Q: The target is a bifunctional inhibitor/plant lipid transfer protein/seed storage helical domain-containing protein from Phaseolus vulgaris.

Target sequence: MVWPTRLSEGQMPASCDEYNPLFSPCVPYLVNPDFGIPSPRCCAGAAQVFGKANNPAAIQKLCTCLVVTMPSLSFKPQKLTQLSAACKIKLLFPIDKCIKA

Starting nanobody, numbered sequentially: QVQLQESGGGLVQAGGSLRLSCAASGISSLGAMVAWYRQTPGKQRERIAIIDEDGRTSYVDSVKGRFTISRDDAKNTMYLQMNSLIPEDTAVYYCNLVRLLGGRLRNFWGRGTQVTVSS

Predicted starting complex, target first:
């Protein structure tokens, strides 16, 4: 089965190859509203991902990745916005505005 | 190609136990997350247990203390030990895993195994 991507607003597909391995340990936390706190592996990967998003172009790339490639795994949006706080990561941009695009 | 095969289902009396197994083929490891779901006719499929690659687990309240999920990464097999079964546990049980393949995170599902608990 081929899932359509949403390209109607001029968005380009982006490769998430540099992010997906780092986010892989976070999958149990992100898909399950009742899963406790993120694992140490999840938090280490998230810190690297969010650390890379330190300028407007990098933030846009991460946002594109989250919008295009993550819905197939049924991530809970509220878990994604809570991830930085749950891992005690300083986040310098509003990730909730990222996933609303 | 990745395939998941459940086994161990069947008919059991209330109060009894069953152990479900799910063998994965076509992959070298189970990956970041494995889970068990169940579905009764007319209802949506429900995730009942989850285990991550570090062995951390979560259960829905209706099975806590009675069911135990586990994984054996050396055998690419996951398990659900089901104790103190009640008729409300009657359902089709599905195994699920999420795996990083080719830079992409992907879901894989088994075909399901019937569990029937008689009173």
């Amino acid at each position: 089965m081929v899932w359509p991507t949403r390209l109607s607003e001029g968005q380009m597909p982006a490769s998430c190859d540099e992010y997906n391995p780092l986010f892989s340990p976070c999958v149990p936390y992100l898909v399950n509203p009742d899963f406790g706190i993120p694992s140490p592996r999840c938090c280490a990967g998230a810190a690297q991902v969010f650390g890379k998003a330190n300028n407007p172009a990098a933030i846009q790339k991460l946002c594109t990745c989250l919008v295009v490639t993550m819905p197939s795994l049924s991530f809970k949006p509220q878990k994604l916005t809570q991830l930085s706080a749950a891992c005690k990561i300083k986040l310098l941009f509003p990730i909730d505005k990222c996933i609303k695009a | 190609q990745v395939q998941l095969q459940e086994s161990g289902g069947g008919l059991v009396q209330a109060g009894g136990s069953l152990r479900l197994s799910c063998a994965a083929s076509g992959i070298s490891s189970l990956g970041a997350m494995v889970a068990w779901y169940r579905q009764t006719p007319g209802k949506q499929r429900e995730r009942i247990a989850i285990i991550d690659e570090d062995g951390r687990t979560s259960y829905v309240d209706s099975v806590k203390g009675r069911f135990t999920i586990s994984r054996d990464d050396a055998k690419n097999t996951m398990y659900l030990q089901m104790n103190s079964l009640i008729p409300e546990d009657t359902a089709v049980y599905y195994c699920n895993l999420v795996r990083l393949l080719g830079g992409r995170l992907r879901n894989f599902w088994g075909r399901g195994t019937q569990v029937t608990v008689s009173s």

A: All structures and effects here are computed rather than measured, with each effect based on how a structure prediction model rates the interface.

Q: What do Ile50→Phe and Arg56→Pro do together in the binder's CDR2?

A: They give a large predicted loss. Originally, Ile50 rests against target Pro28, Asn32 and Phe35, while Arg56 lies along Phe35 and Ser39 and hydrogen-bonds to the Ile37 backbone. The mutant cannot be placed reliably, so its contacts are unknown. Proline cannot supply arginine's side-chain bond, and phenylalanine adds bulk, but either could be responsible.

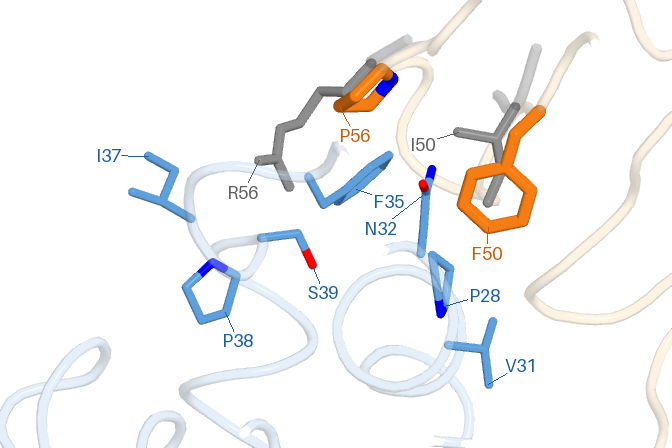
Ile50→Phe and Arg56→Pro near target Pro28, Asn32, Phe35 and Ile37, with old side chains gray, new ones orange and target residues blue. Each close-up shows one of several predicted models, with close polar atoms joined by dashes; a bond that most other predictions lack is treated as absent in the text.

Q: How about Val98→Met in CDR3?

A: This mutant is predicted to bind more weakly. Valine touches Val27 on a target helix, and methionine reaches both Val27 and Val31. The extra contact does not explain the loss, though a long, flexible side chain may cost more to hold in place.

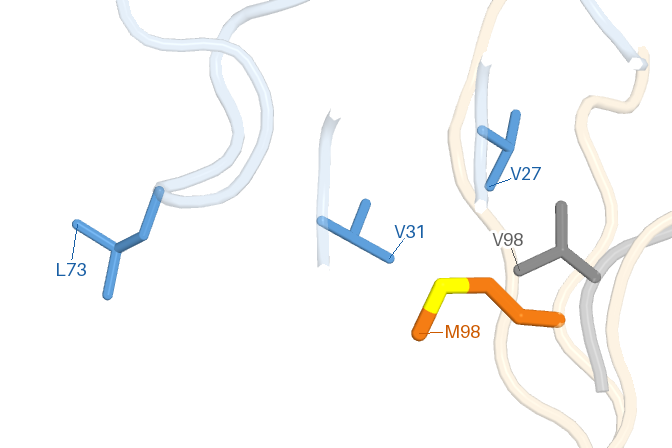
Val98→Met beside target Val27, Val31 and Leu73.

Q: And Met33→Leu in CDR1?

A: The modelled interaction gets weaker. Methionine spans target Val27, Pro28 and Val31, whereas leucine keeps only Pro28. Binder Asp52 and Ser58 also lose touch with target Phe35, despite new contacts elsewhere. The shorter, branched leucine probably covers this hydrophobic patch less well.

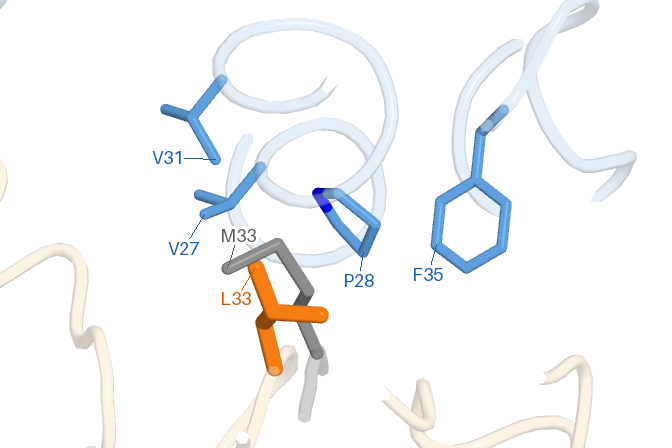
Met33→Leu with target Val27, Pro28, Val31 and Phe35.

Q: What happens with Met33→Val plus Asp52→Tyr?

A: The pair is computed to be strongly unfavorable, and no dependable complex emerges. Valine has less reach than Met33, and tyrosine puts a large ring where Asp52 meets target Pro28 and Phe35. Lost coverage and crowding are both plausible. The starting design remains the current lead.

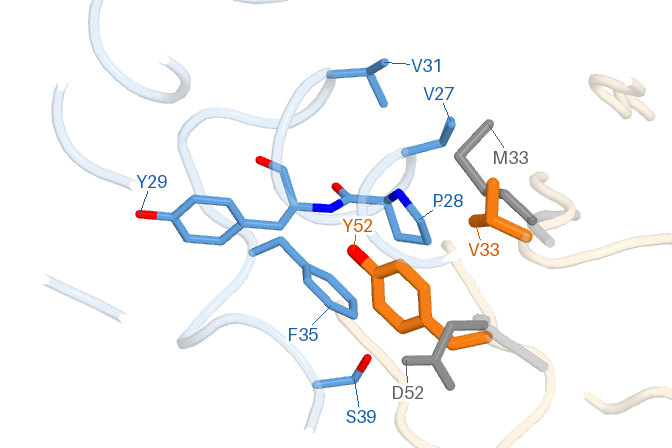
Met33→Val and Asp52→Tyr, with the mutant laid onto the earlier pose, near target Val27, Pro28, Val31 and Phe35.

Q: What about Asn107→Pro in CDR3?

A: Predicted binding is essentially unchanged. Asparagine only grazes target Ser72 and Leu73, and proline makes no consistent contact, so little seems at stake here in this pose. The mutation is not kept.

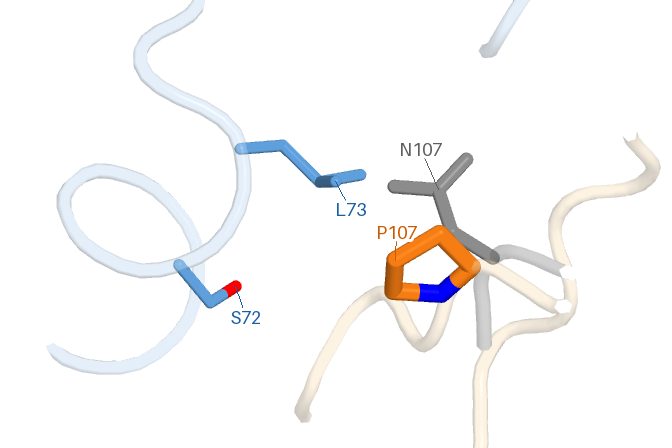
Asn107→Pro near target Ser72 and Leu73.

Q: How do Gly103→Arg and Leu105→Trp fare, both in CDR3?

A: They bring a predicted gain, and this mutant becomes the current lead. The binder settles into a different position. Gly103 had a backbone hydrogen bond to target Asn20; arginine instead bonds backbone to backbone with Met12, lies against Met12 and Ala14, and forms a salt bridge with Asp17. Tryptophan keeps leucine's contacts with target Ser24 and Leu73 and adds Val27, Thr69 and Ser72. Binder Gly102 also gains a backbone hydrogen bond to target Gln11. Charge pairing and broader hydrophobic coverage may both help, but their shares cannot be separated.

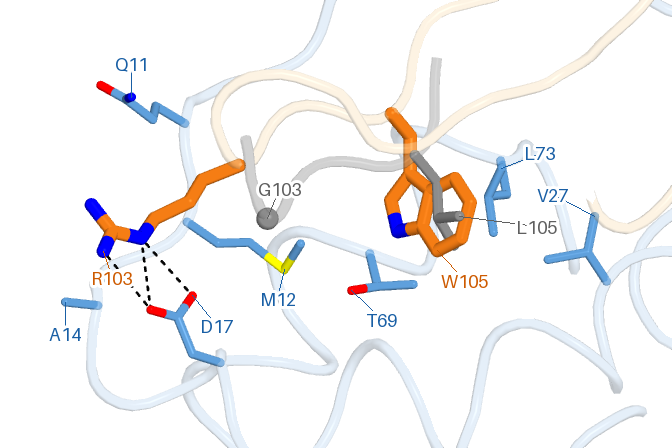
Gly103→Arg and Leu105→Trp, with the old binder laid onto the new pose, among target Met12, Asp17, Val27, Thr69 and Leu73.

Q: On that background, what do Ile50→Phe and Asp52→Ser do?

A: The modelled interaction weakens. Phenylalanine adds target Pro28 to isoleucine's contacts with Asn32 and Phe35, and serine touches Pro28 and Phe35 as aspartate did. Around them, some contacts form while others go, including the salt bridge from binder Asp54 to target Arg41 and binder Met33's contact with Pro28. The cost may lie in this rearrangement of neighbors.

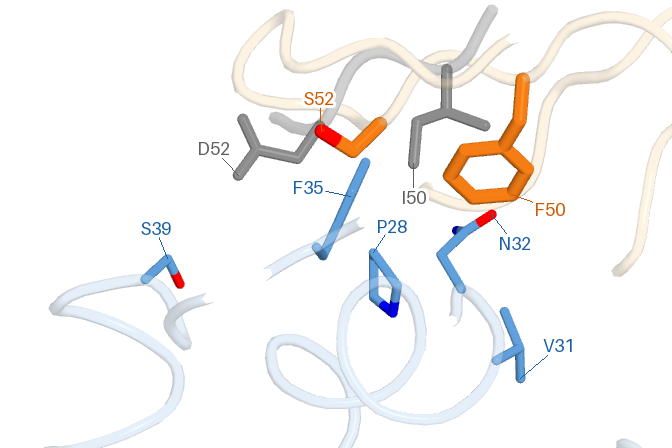
Ile50→Phe and Asp52→Ser beside target Pro28, Asn32 and Phe35.

Q: And Ser58→Leu in CDR2 with Arg103→His?

A: The result is a predicted loss. Leucine touches target Asp34 and Phe35 but gives up serine's hydrogen bond to the Asp34 backbone. Histidine still touches target Met12, without the backbone bond or the Asp17 salt bridge. The binder moves, and its Gly102 and Arg104 let go of target Gln11. Both sites lose polar bonds, so either may contribute.

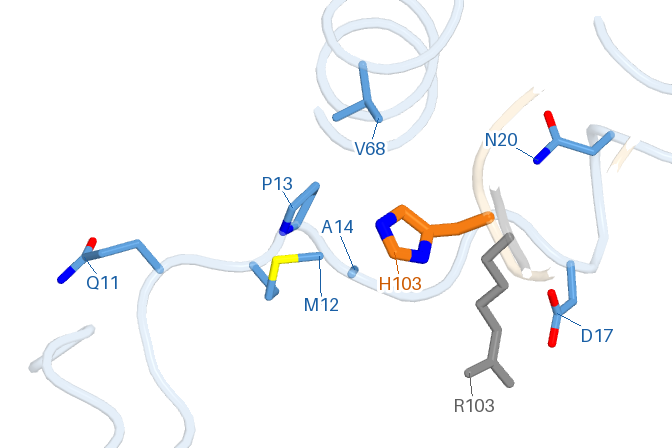
Arg103→His near target Gln11, Met12, Ala14 and Asp17.

Q: What if Arg103→Gly is combined with Asn107→Ser?

A: That is computed to be unfavorable. Glycine loses the Asp17 salt bridge and only brushes the target. In the current lead, Asn107 reaches target Trp3, Pro4 and Leu7, while serine finds no lasting partner. The binder repositions, with its Trp105 gaining backbone bonds to target Thr69 and Ser72, but the Gln11 contacts vanish again. This suggests that Arg103 helps anchor CDR3, though the second mutation clouds the comparison.

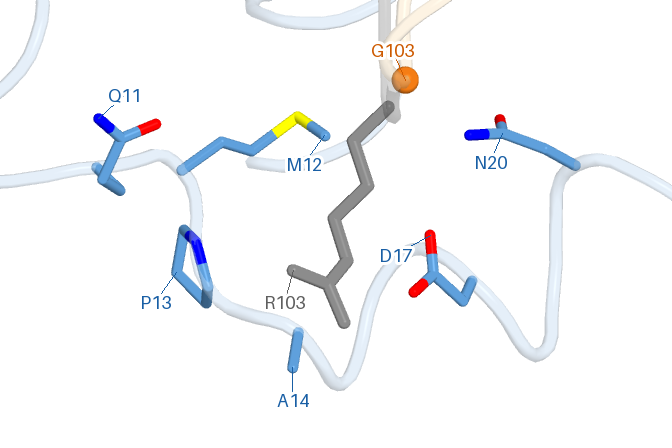
Arg103→Gly with target Met12, Ala14, Asp17 and Asn20.

Q: What comes of Ala32→Val in CDR1 with Ile50→Ser?

A: The mutant is predicted to bind more tightly and takes over as the current lead. Alanine hardly reaches the target helix, whereas valine sits against Ser24 and Val27. Serine trades isoleucine's contacts with target Asn32 and Phe35 for a hydrogen bond to Asn32. Binder Met33 now meets Phe35, while binder Asp52 loses it. Filling a gap and giving an amide a polar partner are both plausible benefits, and neither is tested alone.

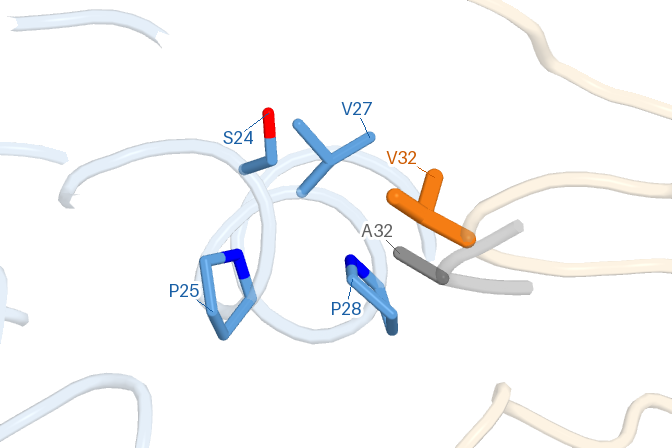
Ala32→Val against target Ser24, Pro25, Val27 and Pro28.

Q: What does Ser58→Thr do by itself?

A: The modelled interaction gets stronger, making this the current lead. Serine at this stage hydrogen-bonds to target Asn32 and touches Asp34 and Phe35. Threonine does the same, and binder Asp52 regains contact with Phe35. The added methyl group may steady the packing around this target loop while the hydroxyl keeps its bond.

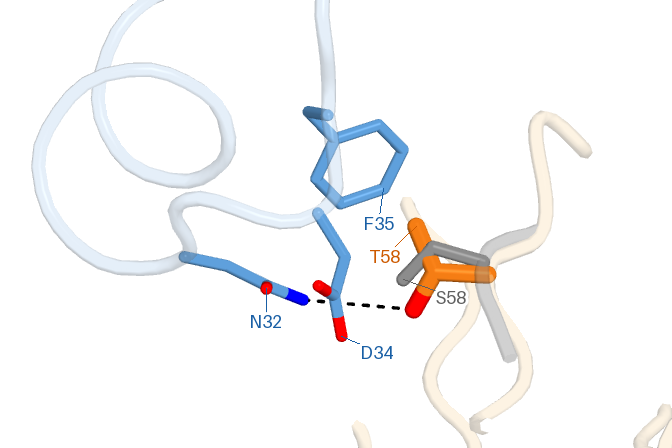
Ser58→Thr beside target Asn32, Asp34 and Phe35.

Q: How about Arg56→Thr with Leu100→Gln in CDR3?

A: The predicted loss is large, and the mutant has no trustworthy placement on the target. Threonine is probably too short to replace arginine's contacts with target Phe35, Ile37 and Ser39. Glutamine also removes the hydrophobic side chain lying against target Asn20, so the cause stays uncertain.

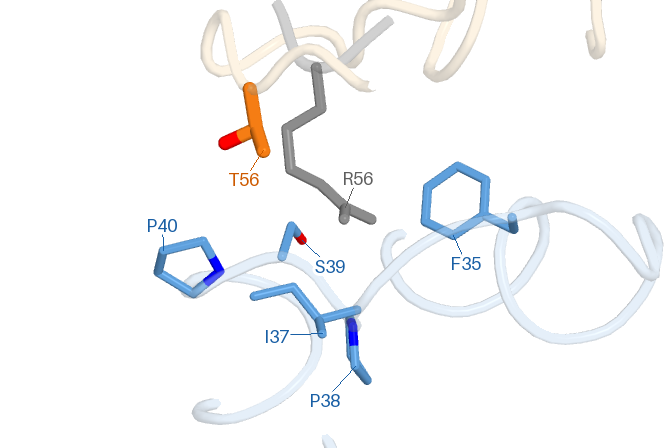
Arg56→Thr near target Phe35, Ile37 and Ser39.

Q: And Arg56→Met alone?

A: It is predicted to bind more weakly. Methionine just skims target Phe35, and the Ser39 contact and the hydrogen bond to the Ile37 backbone disappear. Length alone appears insufficient: arginine also has a hydrogen-bond donor at its tip, which methionine, threonine and proline cannot offer at that distance.

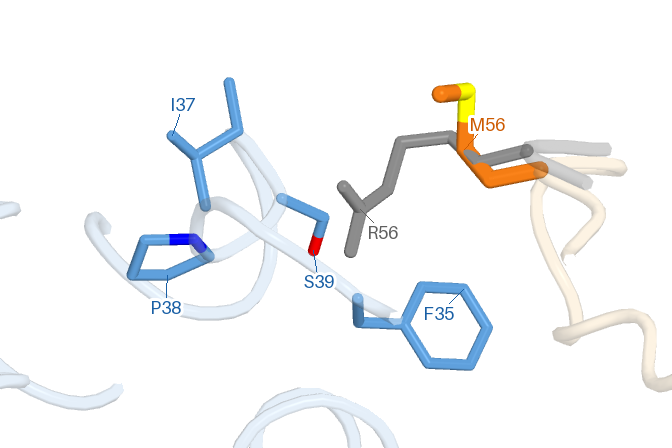
Arg56→Met with target Phe35, Ile37, Pro38 and Ser39.

Q: What do Ser50→Gly and Thr58→Ile do?

A: Together they are computed to be unfavorable. Both hydroxyls that hydrogen-bond to target Asn32 are removed. Glycine makes no regular contact, while isoleucine still touches Asn32, Asp34 and Phe35 but cannot bond through its side chain. Binder Met33 also loses Asn32. Nonpolar contact seems a poor substitute around this amide, although the two mutations cannot be weighed separately.

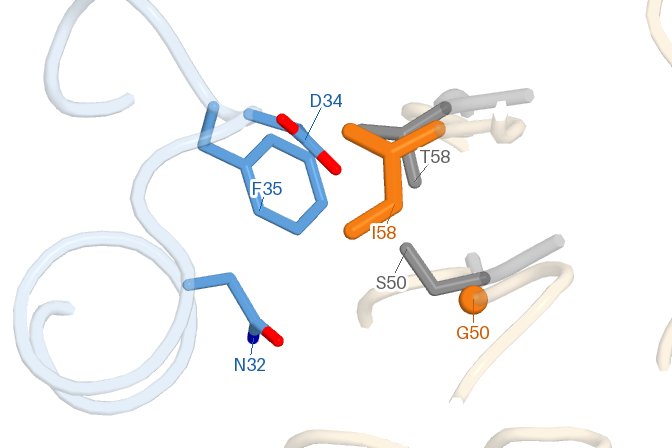
Ser50→Gly and Thr58→Ile around target Asn32, Asp34 and Phe35.

Q: What about Gly102→Gln?

A: The modelled interaction stays about the same, and the current lead keeps glycine. Either residue hydrogen-bonds to target Gln11 through its own backbone, which probably explains why the added side chain matters so little.

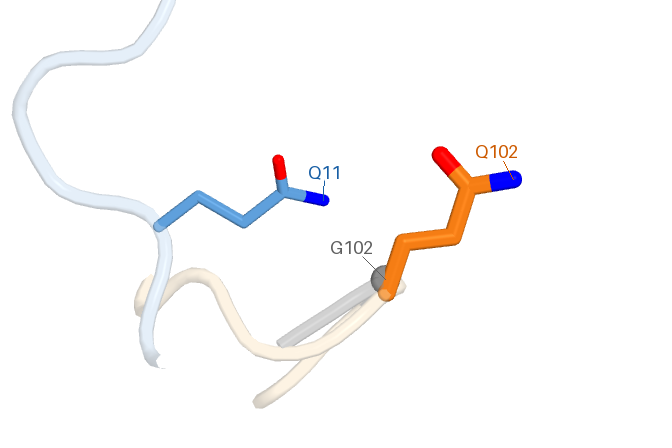
Gly102→Gln next to target Gln11.

Q: And Asp52→Gly with Gly102→Ala?

A: This pair gives a predicted loss. Alanine preserves the backbone bond to target Gln11, but glycine at 52 gives up target Pro28 and scarcely reaches Phe35. Binder Val32 loses target Val27, and binder Asp54 loses its salt bridge to Arg41. Since position 102 tolerates glutamine, removing Asp52 is the likelier cause, though that is an inference.

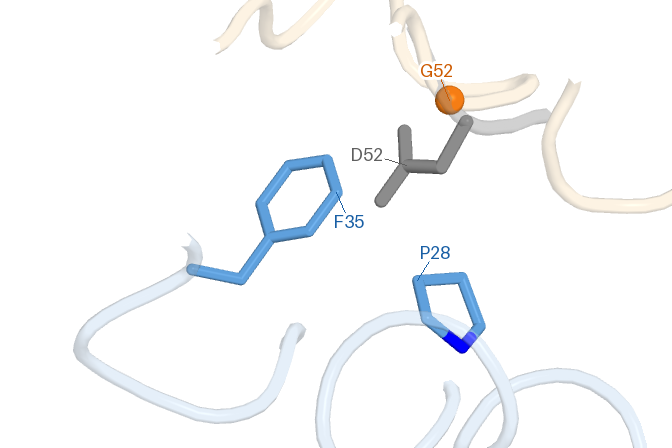
Asp52→Gly beside target Pro28 and Phe35.

Q: What happens with Asp52→Asn and Arg103→Phe?

A: The mutant is predicted to bind much more weakly. Asparagine retains the contacts with target Pro28 and Phe35 but drops the negative charge. Phenylalanine touches target Met12 and Val68, forfeiting the Met12 backbone bond and the Asp17 salt bridge. Binder Gly102 and Arg104 lose their hold on target Glu9, Gly10 and Gln11, and new backbone bonds from binder Trp105 apparently fail to compensate. The contacts point toward position 103, without clearing position 52.

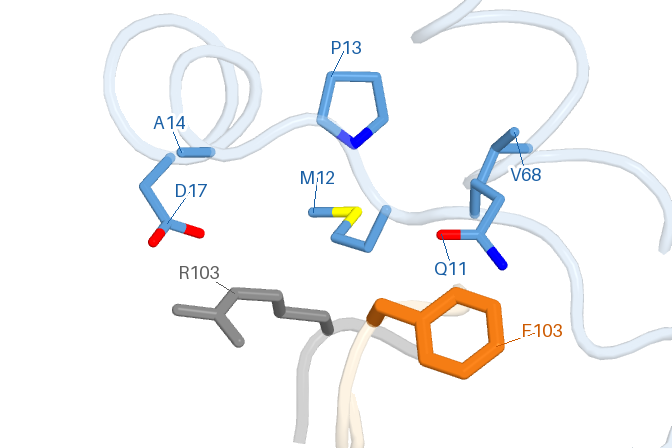
Arg103→Phe among target Gln11, Met12, Asp17 and Val68.

Q: Which design comes out best overall?

A: The current lead, carrying Ala32→Val, Ile50→Ser, Ser58→Thr, Gly103→Arg and Leu105→Trp. It shows a large predicted gain over the start, and its interface is modelled with confidence.

Final sequence: QVQLQESGGGLVQAGGSLRLSCAASGISSLGVMVAWYRQTPGKQRERIASIDEDGRTTYVDSVKGRFTISRDDAKNTMYLQMNSLIPEDTAVYYCNLVRLLGRRWRNFWGRGTQVTVSS

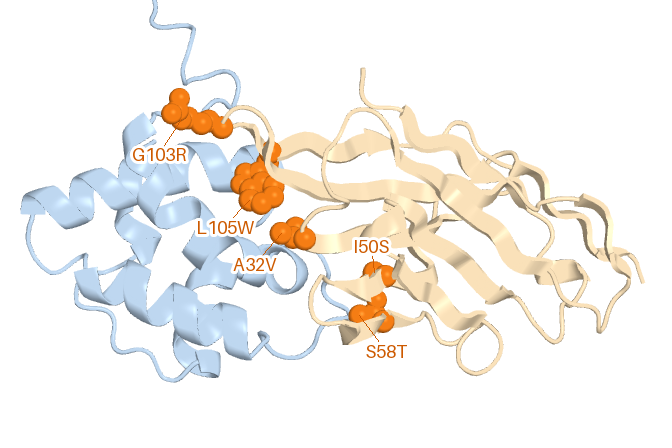
The final complex, with the target pale blue, the binder pale orange and side chains that differ from the start as orange spheres.

Q: What does this target want from a binder?

A: The predictions favor hydrophobic coverage of the helical surface, flanked by specific polar bonds. Binder Val32 and Trp105 cover target Ser24 and Val27, with the tryptophan extending to Thr69 and Leu73. The long, unbranched Met33 bridges target Pro28, Asn32 and Phe35.

Around target Asn32, they favor small hydroxyl side chains, serine at binder position 50 and threonine at 58, alongside a hydrogen bond from framework Arg47. Binder Arg56 supplies a long donor for the target's Ile37 backbone. Asp52 sits against target Pro28 and Phe35, while binder Glu53 and Asp54 pair with target Arg41.

In CDR3, they favor a long, positive side chain at 103 to meet target Asp17, with the backbone of binder residues 102 and 103 bonding to target Gln11 and Met12. Position 102 accepts glutamine as well as glycine.

The predictions argue against leucine at 33, methionine at 98, replacing Arg56, and stripping both hydroxyls from 50 and 58. Every mutant with phenylalanine at 50, or without Asp52, or with Arg103 replaced also fares worse, although that evidence comes only from paired mutations. Extra contact alone is a poor guide, and the predictions tend to favor mutations that preserve the surrounding hydrogen bonds and salt bridges.